# Nanobody variants against a YCII-related domain-containing protein

The target is a YCII-related domain-containing protein from Bacillales.

Target sequence: MDGLQQYLYKIRLAPRLLDPANWTDKEHEIVGEHFRYLQKLLADNRLILAGRTQNMDETTFGIAIFLAESEEAARRVMENDPAVRQNVMTAELYPYRVALYNSEWE

Starting nanobody, numbered sequentially along the chain: EVQLVESGGGLVQPGRSLTLSCAASGFTISNEVMGWYRQAPGKQRELVAAILGGSTKYADSVKGRFTISRDNAKNSIYLQMNSLRPEDTALYYCAKEGESQIAVPGGLGYDYWGQGTQVTVSS

The two are predicted to dock like this:
């Protein structure tokens, strides 16, 4: 993938949504859009990996590791995530380097 | 196909105990986020308890009184409800986290639900 650089955005739920009582159908729809957004990145060969920690306290977070042409382009990818754009999640962008992976881990 | 079947509900007096069971089929519960929700008449469905591995989460209103547990051999989760109060009266549902929630940190959204088991706490 000539010209593509690796980035990570780290995501956390908006603090109000750590309380399940504050979820409505709207938040559930937005996280569905978020999942489909990541699926699209994967289908376009732009997503390397996405996942989350599975602890249930406020320190939990998710990541999306992906390819983009520049930091500016990577920031648009992060900001266009439906969950980020609609304030269901907050996000931070980092330049990244995949150092190791296991292509047979499954 | 995913199926969740709740049992153990009933009519009990305040202060008494009840154990709910949820038998799962179509998947293995050991690596899944599972939970109990309840819905009282005229209210929205609310989380009661959730479990993943050894980690648990409880609604503030039930902490210290209710305990969620898992039996991987029976592919089942349980809710031990102690010191029951009239405000615990509700239809109790077992739930499994959906695929769309896998990419949501700390999200407890559930796509699969049982039919529910009624718990009524009254004098």
């Amino acid at each position: 993938m000539d010209g593509l650089q690796q980035y990570l955005y780290k995501i956390r739920l908006a603090p109000r949504l750590l309380d399940p009582a504050n979820w409505t159908d709207k938040e559930h729809e937005i996280v569905g859009e978020h999942f489909r957004y990541l699926q699209k990145l994967l289908a376009d060969n732009r997503l390397i990996l996405a996942g989350r920690t599975q602890n249930m306290d406020e320190t939990t977070f998710g990541i999306a590791i992906f390819l983009a042409e520049s930091e500016e382009a990577a920031r648009r990818v992060m900001e266009n995530d439906p969950a980020v754009r609609q304030n269901v999640m907050t996000a931070e962008l980092y330049p990244y380097r995949v150092a190791l992976y296991n292509s047979e881990w499954e | 196909e995913v199926q969740l079947v709740e049992s153990g509900g009933g009519l009990v007096q305040p202060g008494r105990s009840l154990t709910l069971s949820c038998a799962a089929s179509g998947f293995t519960i050991s690596n899944e986020v599972m939970g109990w929700y309840r819905q009282a008449p005229g209210k929205q469905r609310e989380l009661v308890a959730a479990i993943l591995g050894g980690s648990t989460k409880y609604a503030d209103s039930v902490k210290g009184r209710f305990t969620i547990s898992r039996d991987n051999a029976k592919n089942s989760i349980y809710l031990q409800m102690n010191s029951l109060r009239p405000e615990d009266t509700a239809l109790y549902y077992c739930a499994k986290e959906g695929e769309s929630q896998i990419a949501v940190p700390g999200g407890l959204g559930y796509d699969y639900w049982g039919q529910g088991t009624q718990v009524t706490v009254s004098s």

All structures are predicted, and every outcome comes from comparing modelled interfaces rather than from measurement.

## Trial 1: Gln101Trp and Val104Gln

With Gln101Trp and Val104Gln in the binder's CDR3, computed binding goes down, and the start remains the incumbent. One edit trades an amide for a bulky ring, and the other makes a hydrophobic position polar. Neither design has a reliable pose on the target, so contacts cannot explain the difference.

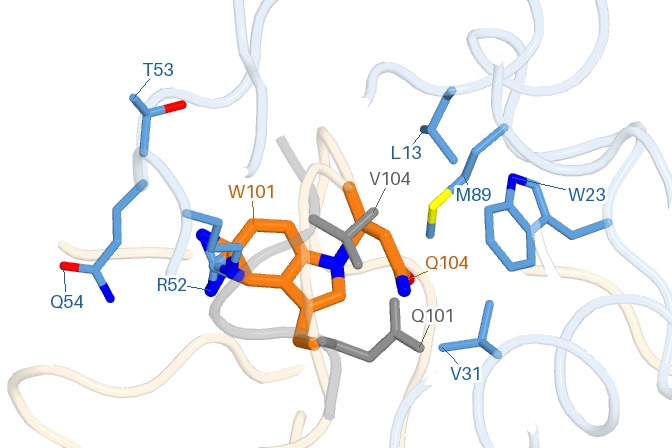
Gln101Trp and Val104Gln with the old binder laid onto the new pose, showing old side chains in gray, new ones in orange and target residues, including Leu13, Val31 and Arg52, in blue. The close-ups each come from a single predicted structure, whose polar contacts are dashed; a bond that most other predictions lack is treated as absent in the text.

## Trial 2: Ser100Asp and Tyr110Phe

Ser100Asp and Tyr110Phe, both in CDR3, send computed binding up sharply, and the variant becomes the incumbent. The nanobody now has a well-defined pose, with Asp100 resting against Phe35 on a target helix. Binder Phe110, which lacks the old hydroxyl, makes no consistent target contact but might influence the loop's shape. The gain cannot be assigned to either edit alone.

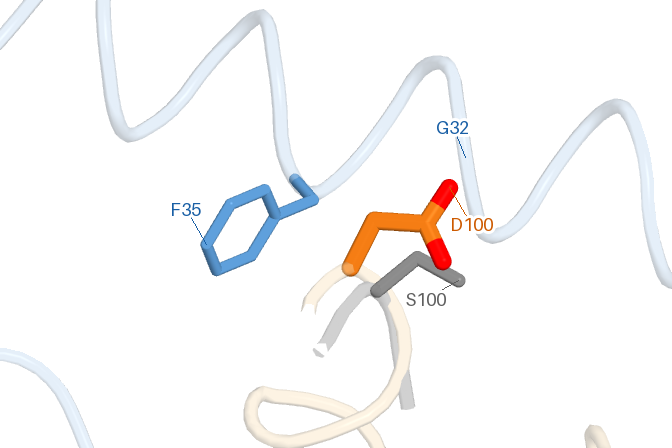
Ser100Asp beside target Gly32 and Phe35.

## Trial 3: Thr56Val and Val104Ile

Thr56Val in CDR2 and Val104Ile in CDR3 take computed binding far down. In the incumbent, Thr56 only grazes target Met56, whereas Val104 nestles among target Leu13, Val31 and Met89 and hydrogen-bonds through its backbone to target Arg52. The variant cannot be placed reliably. That hydrophobic patch may have no room for an extra carbon, although losing the threonine hydroxyl could also matter.

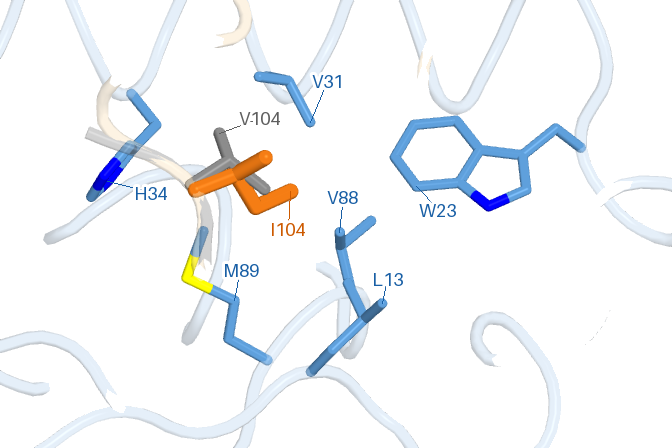
Val104Ile with target residues including Leu13, Val31 and Met89.

## Trial 4: Ile102Trp and Val104Trp

Computed binding goes down steeply with Ile102Trp and Val104Trp. Before the edits, binder Ile102 lies against target Phe35, binder Val104 occupies the hydrophobic patch, and both backbones hydrogen-bond to target Arg52. Afterwards the pose is uncertain. Two indole rings are probably more bulk than this stretch of CDR3 can accommodate.

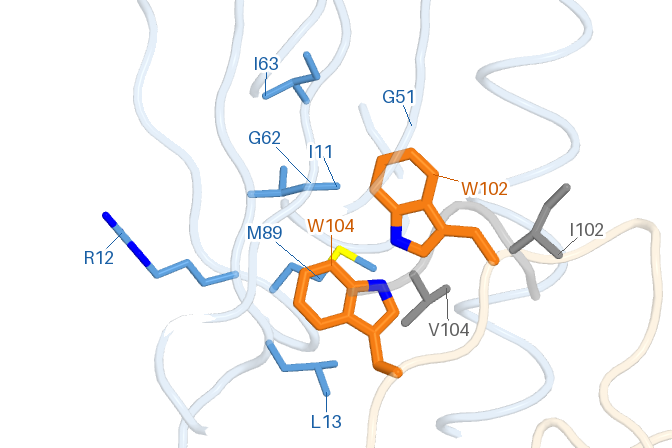
Ile102Trp and Val104Trp laid onto the earlier design's pose, with target residues including Ile11, Leu13, Gly51 and Met89.

## Trial 5: Gln101Gly

Gln101Gly alone brings computed binding far down. The incumbent's Gln101 leans on Val31 in the target helix, and with glycine no dependable pose emerges. Glycine removes the side chain and frees the backbone, so lost packing and a floppier CDR3 are both plausible causes.

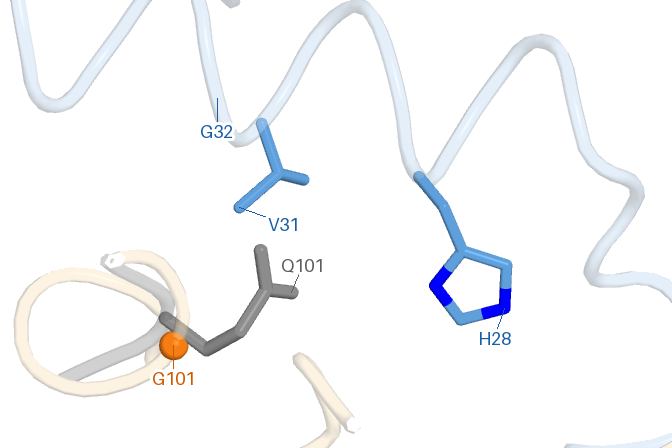
Gln101Gly near target His28, Val31 and Gly32.

## Trial 6: Lys57His and Leu108Gln

Pairing Lys57His in CDR2 with Leu108Gln in CDR3 drives computed binding down heavily. Both original residues sit against target Pro20, and the lysine also donates a hydrogen bond to the backbone of target Leu18. The variant has no settled pose. Histidine's shorter reach or a polar amide beside the nonpolar proline ring could be responsible.

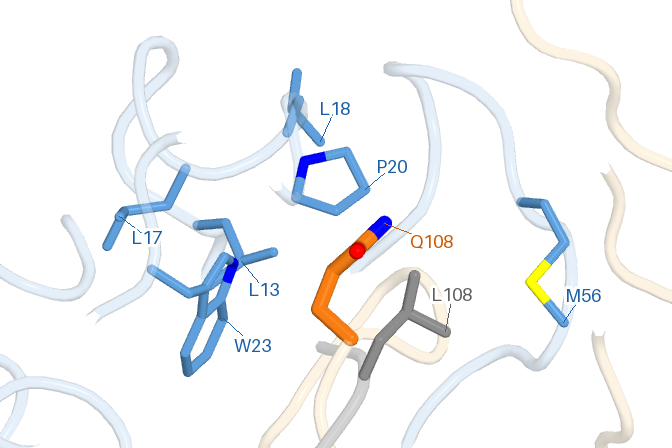
Leu108Gln with target residues including Leu18, Pro20, Trp23 and Met56.

## Trial 7: Asp100Val and Ile102Arg

With Asp100Val and Ile102Arg, computed binding goes up, and both edits pass into the new incumbent. Binder Val100 keeps the contact with target Phe35 and adds target Val31, a nonpolar surface that should suit valine better than a carboxylate. Binder Arg102 merely brushes target Gly51 and Arg52, giving up isoleucine's packing and backbone hydrogen bond.

Elsewhere, binder Glu99 comes against target Phe35, while binder Val104 loses target Leu13 and its hydrogen bond to target Arg52. Better coverage of the helix may explain the net gain, but neither edit is isolated.

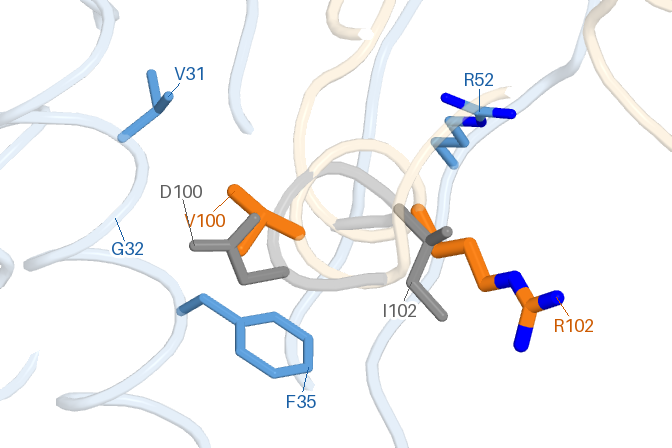
Asp100Val and Ile102Arg with target Val31, Gly32, Phe35 and Arg52.

## Trial 8: Gly106Arg

Gly106Arg in CDR3 sends computed binding a long way down. The glycine lies in light contact with target Leu13, Leu18 and Thr60, and its replacement leaves the pose unresolved. The loop probably passes too close to the target for a long, charged side chain, or needs a bend that glycine adopts easily.

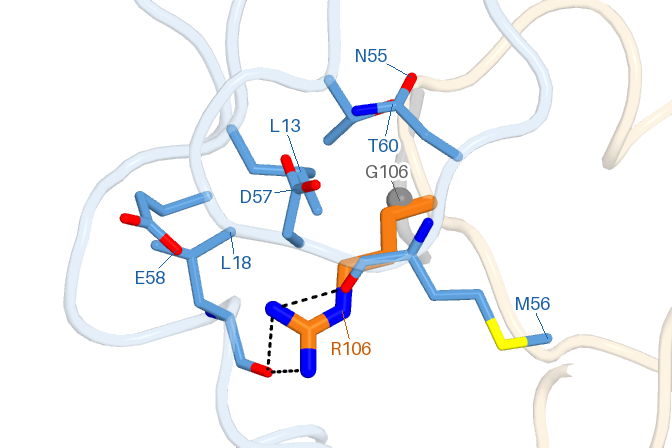
Gly106Arg with target residues including Leu13, Leu18, Met56 and Thr60.

## Trial 9: Arg102Thr

Arg102Thr leaves computed binding about level, so the incumbent keeps arginine. Threonine likewise skims target Gly51 and Arg52, and also grazes Phe35. Binder Val104 regains its backbone hydrogen bond to target Arg52, while binder Leu47 and Lys57 come off target Pro20. These shifts may offset each other, and arginine's length and charge appear dispensable.

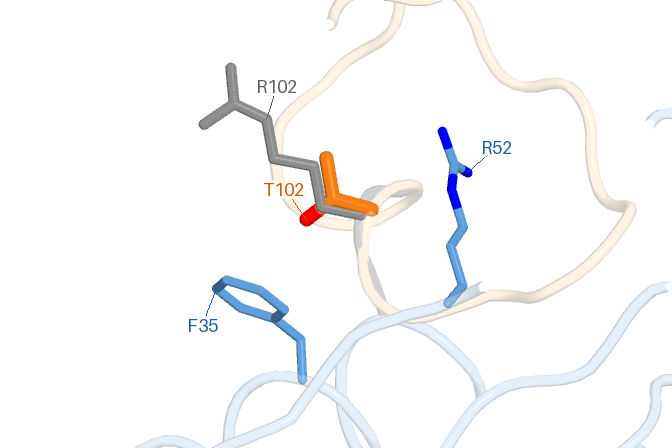
Arg102Thr beside target Phe35 and Arg52.

## Trial 10: Glu99His and Arg102Asp

Under Glu99His and Arg102Asp, computed binding goes down markedly. The incumbent's Glu99 rests on target Phe35 and its Arg102 makes only marginal contact, while the variant has no trustworthy pose. An aspartate might be expected to attract target Arg52, but any such benefit fails to carry the pair. The contacts do not show which edit does the damage.

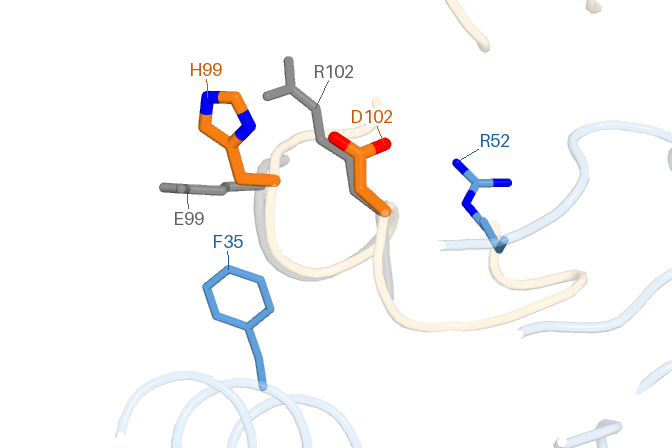
Glu99His and Arg102Asp with target Phe35 and Arg52.

## Trial 11: Leu108Pro

Leu108Pro pushes computed binding far down. Leucine spans target Pro20 and Met56, whereas proline keeps Pro20 and exchanges Met56 for Trp23. Binder Leu47 also leaves target Pro20, binder Ser55 leaves target Met56, and binder Lys57 loses its hydrogen bond to target Leu18. The short, rigid ring may reshape CDR3 enough to shift neighbouring parts of the nanobody.

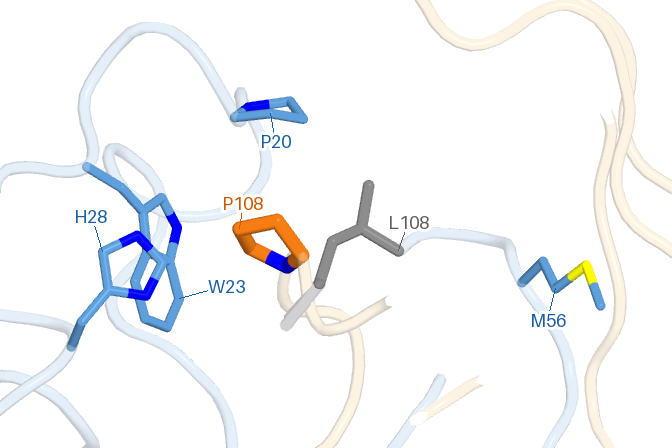
Leu108Pro with target Pro20, Trp23, His28 and Met56.

## Trial 12: Gln101Gly and Gly106Arg

Computed binding goes down sharply when Gln101Gly and Gly106Arg are combined. In this incumbent, Gln101 makes a backbone hydrogen bond to target Arg52 and Gly106 skims target Leu13, Leu18 and Thr60. The variant cannot be positioned with confidence. Each edit is costly alone, and there is no sign that a looser loop makes room for the arginine.

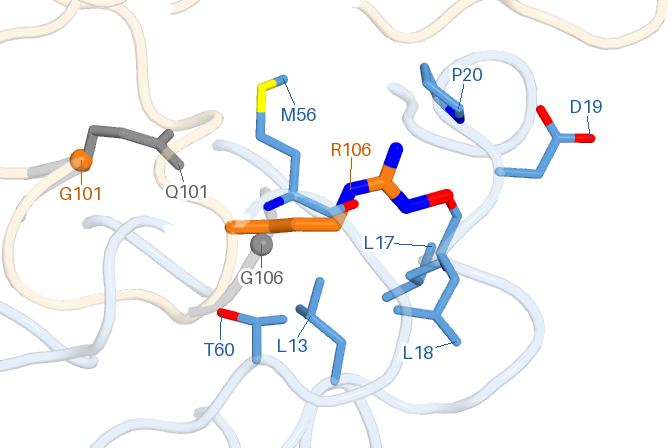
Gln101Gly and Gly106Arg with target residues including Leu13, Leu18 and Thr60.

## Trial 13: Leu52Ile

After Leu52Ile in CDR2, computed binding is essentially unchanged, and the incumbent stays. Both isomers lie against Gln54 and Met56 in a target loop, which seems tolerant of either branching pattern. Binder Val104 gains a backbone hydrogen bond to target Arg52. That may balance the loss of packing by binder Leu47 and Ser55 and of the hydrogen bond from binder Lys57.

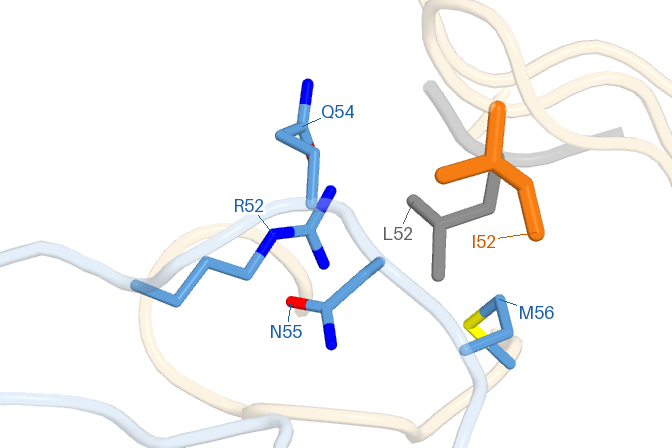
Leu52Ile with target Arg52, Gln54, Asn55 and Met56.

## Trial 14: Leu108Val

Leu108Val moves computed binding down. Valine still meets target Pro20 but no longer reaches target Met56. Proline gives up the same contact, which suggests that this position benefits from leucine's length as well as its hydrophobicity.

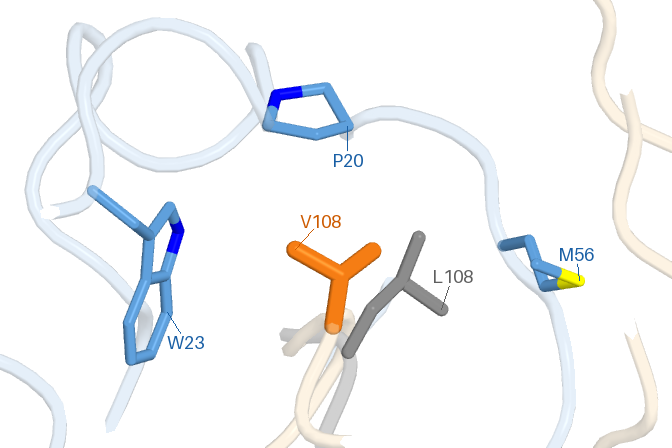
Leu108Val with target Pro20, Trp23 and Met56.

## Trial 15: Lys57Val

Computed binding holds roughly steady with Lys57Val, and the edit is not carried forward. Valine gives up the hydrogen bond to target Leu18 and the packing against target Pro20, and only brushes target Met56. Binder Leu47, Ser55 and Ala103 lose packing too, while binder Val104 regains its backbone bond to target Arg52. The contacts do not readily explain so mild a result, but the lysine appears nonessential.

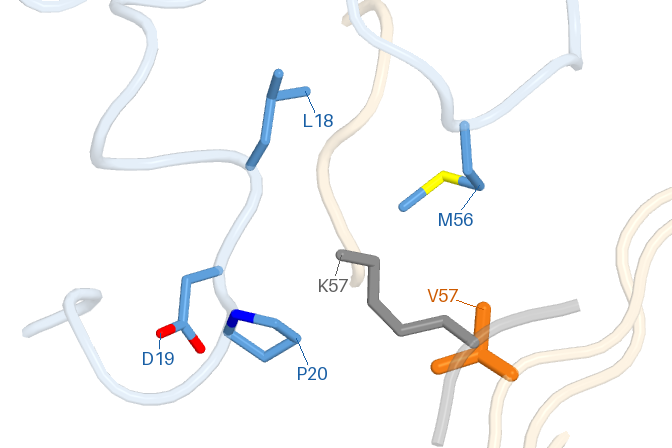
Lys57Val with target Leu18, Asp19, Pro20 and Met56.

## Trial 16: Gln101Gly and Gly107Val

Together, Gln101Gly and Gly107Val take computed binding down by a wide margin. Binder position 101 keeps its backbone hydrogen bond to target Arg52. The new valine presses against target Trp23, where glycine only grazes that residue and target Leu13, and binder Val104 gains its bond to target Arg52.

In CDR2, however, Ser55 loses target Met56 and Lys57 loses target Leu18 and Pro20. The valine may displace that side of the binder, although Gln101Gly, costly alone in an earlier incumbent, could account for the drop.

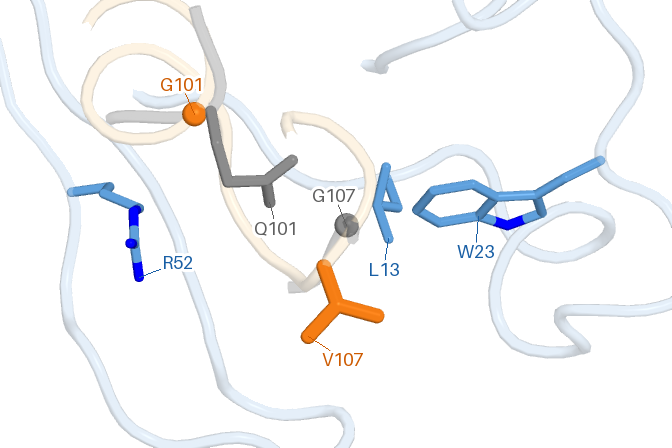
Gln101Gly and Gly107Val with target Leu13, Trp23 and Arg52.

## Trial 17: Arg102Tyr

Arg102Tyr brings computed binding up and joins the incumbent. Like arginine, tyrosine makes only glancing contact with target Gly51 and Arg52, so the contacts do not explain the gain. Removing a positive charge near target Arg52 is unlikely to be the whole reason, because threonine does so without benefit.

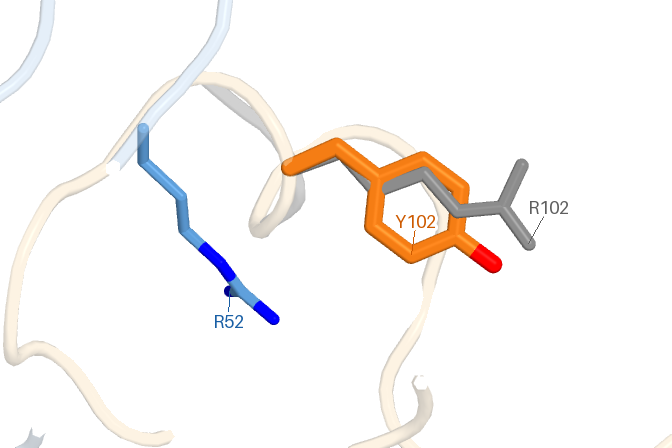
Arg102Tyr beside target Arg52.

## Trial 18: Tyr102Ile

Tyr102Ile restores the starting residue, and computed binding goes far down. Isoleucine settles against target Phe35 in place of tyrosine's light contacts, while binder Val100 loses target Val31. Isoleucine may crowd the valine on the helix, so that a contact gained at one position costs a more useful one nearby.

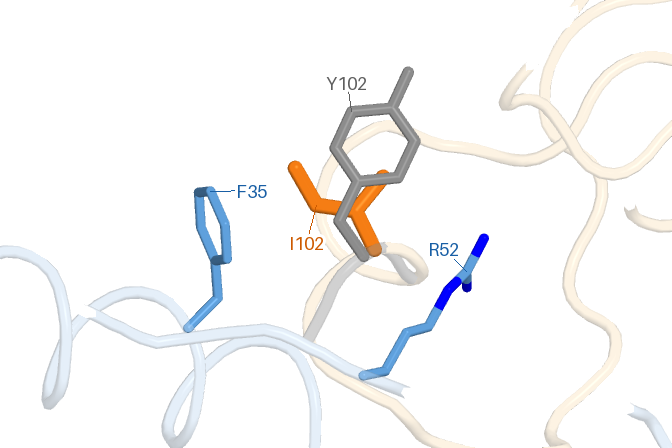
Tyr102Ile with target Phe35 and Arg52.

## Trial 19: Val104Leu and Gly106Tyr

With Val104Leu and Gly106Tyr, computed binding goes down steeply, and the incumbent stands. Its Val104 fits among target Leu13, Val31 and Met89, and its Gly106 runs close to target Leu13, Leu18 and Thr60. Enlarging both leaves no reliable pose. Crowding would fit the other variants at these positions, though the two edits cannot be separated here.

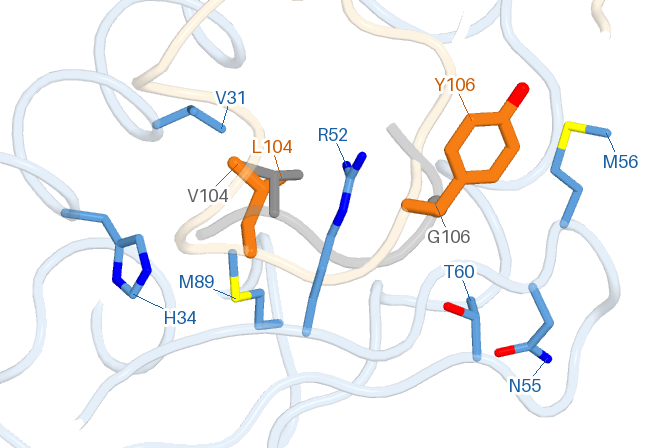
Val104Leu and Gly106Tyr with target residues including Val31, Met56, Thr60 and Met89.

## Ser100Val, Ile102Tyr and Tyr110Phe together

The best design overall is the incumbent from trial 17, which differs from the start by Ser100Val, Ile102Tyr and Tyr110Phe. Its computed binding is far above that of the start, and its interface is predicted with confidence.

Final sequence: EVQLVESGGGLVQPGRSLTLSCAASGFTISNEVMGWYRQAPGKQRELVAAILGGSTKYADSVKGRFTISRDNAKNSIYLQMNSLRPEDTALYYCAKEGEVQYAVPGGLGFDYWGQGTQVTVSS

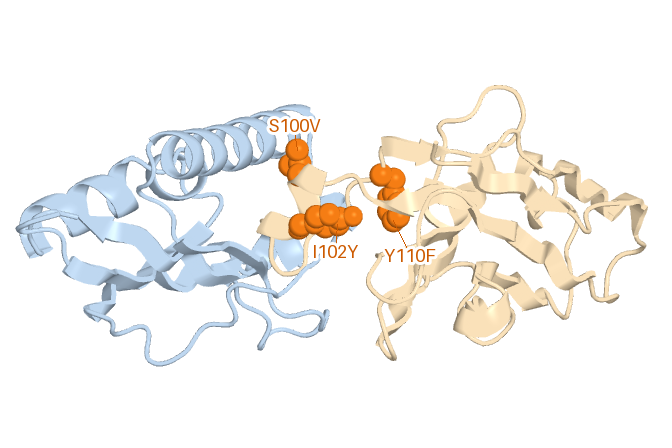
The whole final complex, with the target in pale blue, the binder in pale orange and the side chains that differ from the start as orange spheres.

## What this target wants from a binder

The predictions favor a CDR3 that lays compact nonpolar side chains on the target. Binder Val100 covers target Val31 and Phe35, with binder Glu99 and Ala103 also against that aromatic ring. Binder Val104 sits among target Leu13, Val31 and Met89, and binder Pro105 meets target Ile11, Thr60, Phe61 and Gly62. At binder position 108, against target Pro20, leucine is preferred to valine or proline. At binder position 102, tyrosine ranks above arginine and isoleucine despite making little contact.

Polar contacts in the model centre on target Arg52, which forms a salt bridge with binder Glu97 and a hydrogen bond with the backbone of binder Gln101. The backbones of binder Asn31 and Ala103 bond to target Gln54 and His34, respectively. Binder positions 31, 97, 103 and 105 are never varied, so their importance is inferred from the structure alone.

In CDR2, Leu52, Ser55 and Lys57 gather around target Met56, and the lysine bonds to the backbone of target Leu18. This region looks more forgiving, since isoleucine at 52 or valine at 57 leaves computed binding about the same.

The predictions disfavor glycine at binder position 101, isoleucine at 102 alongside Val100, arginine at 106 and the shorter side chains tried at 108. Every variant that replaces binder Glu99, Val104 or Gly107 also ranks lower, though always with a second edit present. Overall, they favor keeping the binder's Ala103 to Gly107 stretch small and avoiding added bulk where it runs close to the target.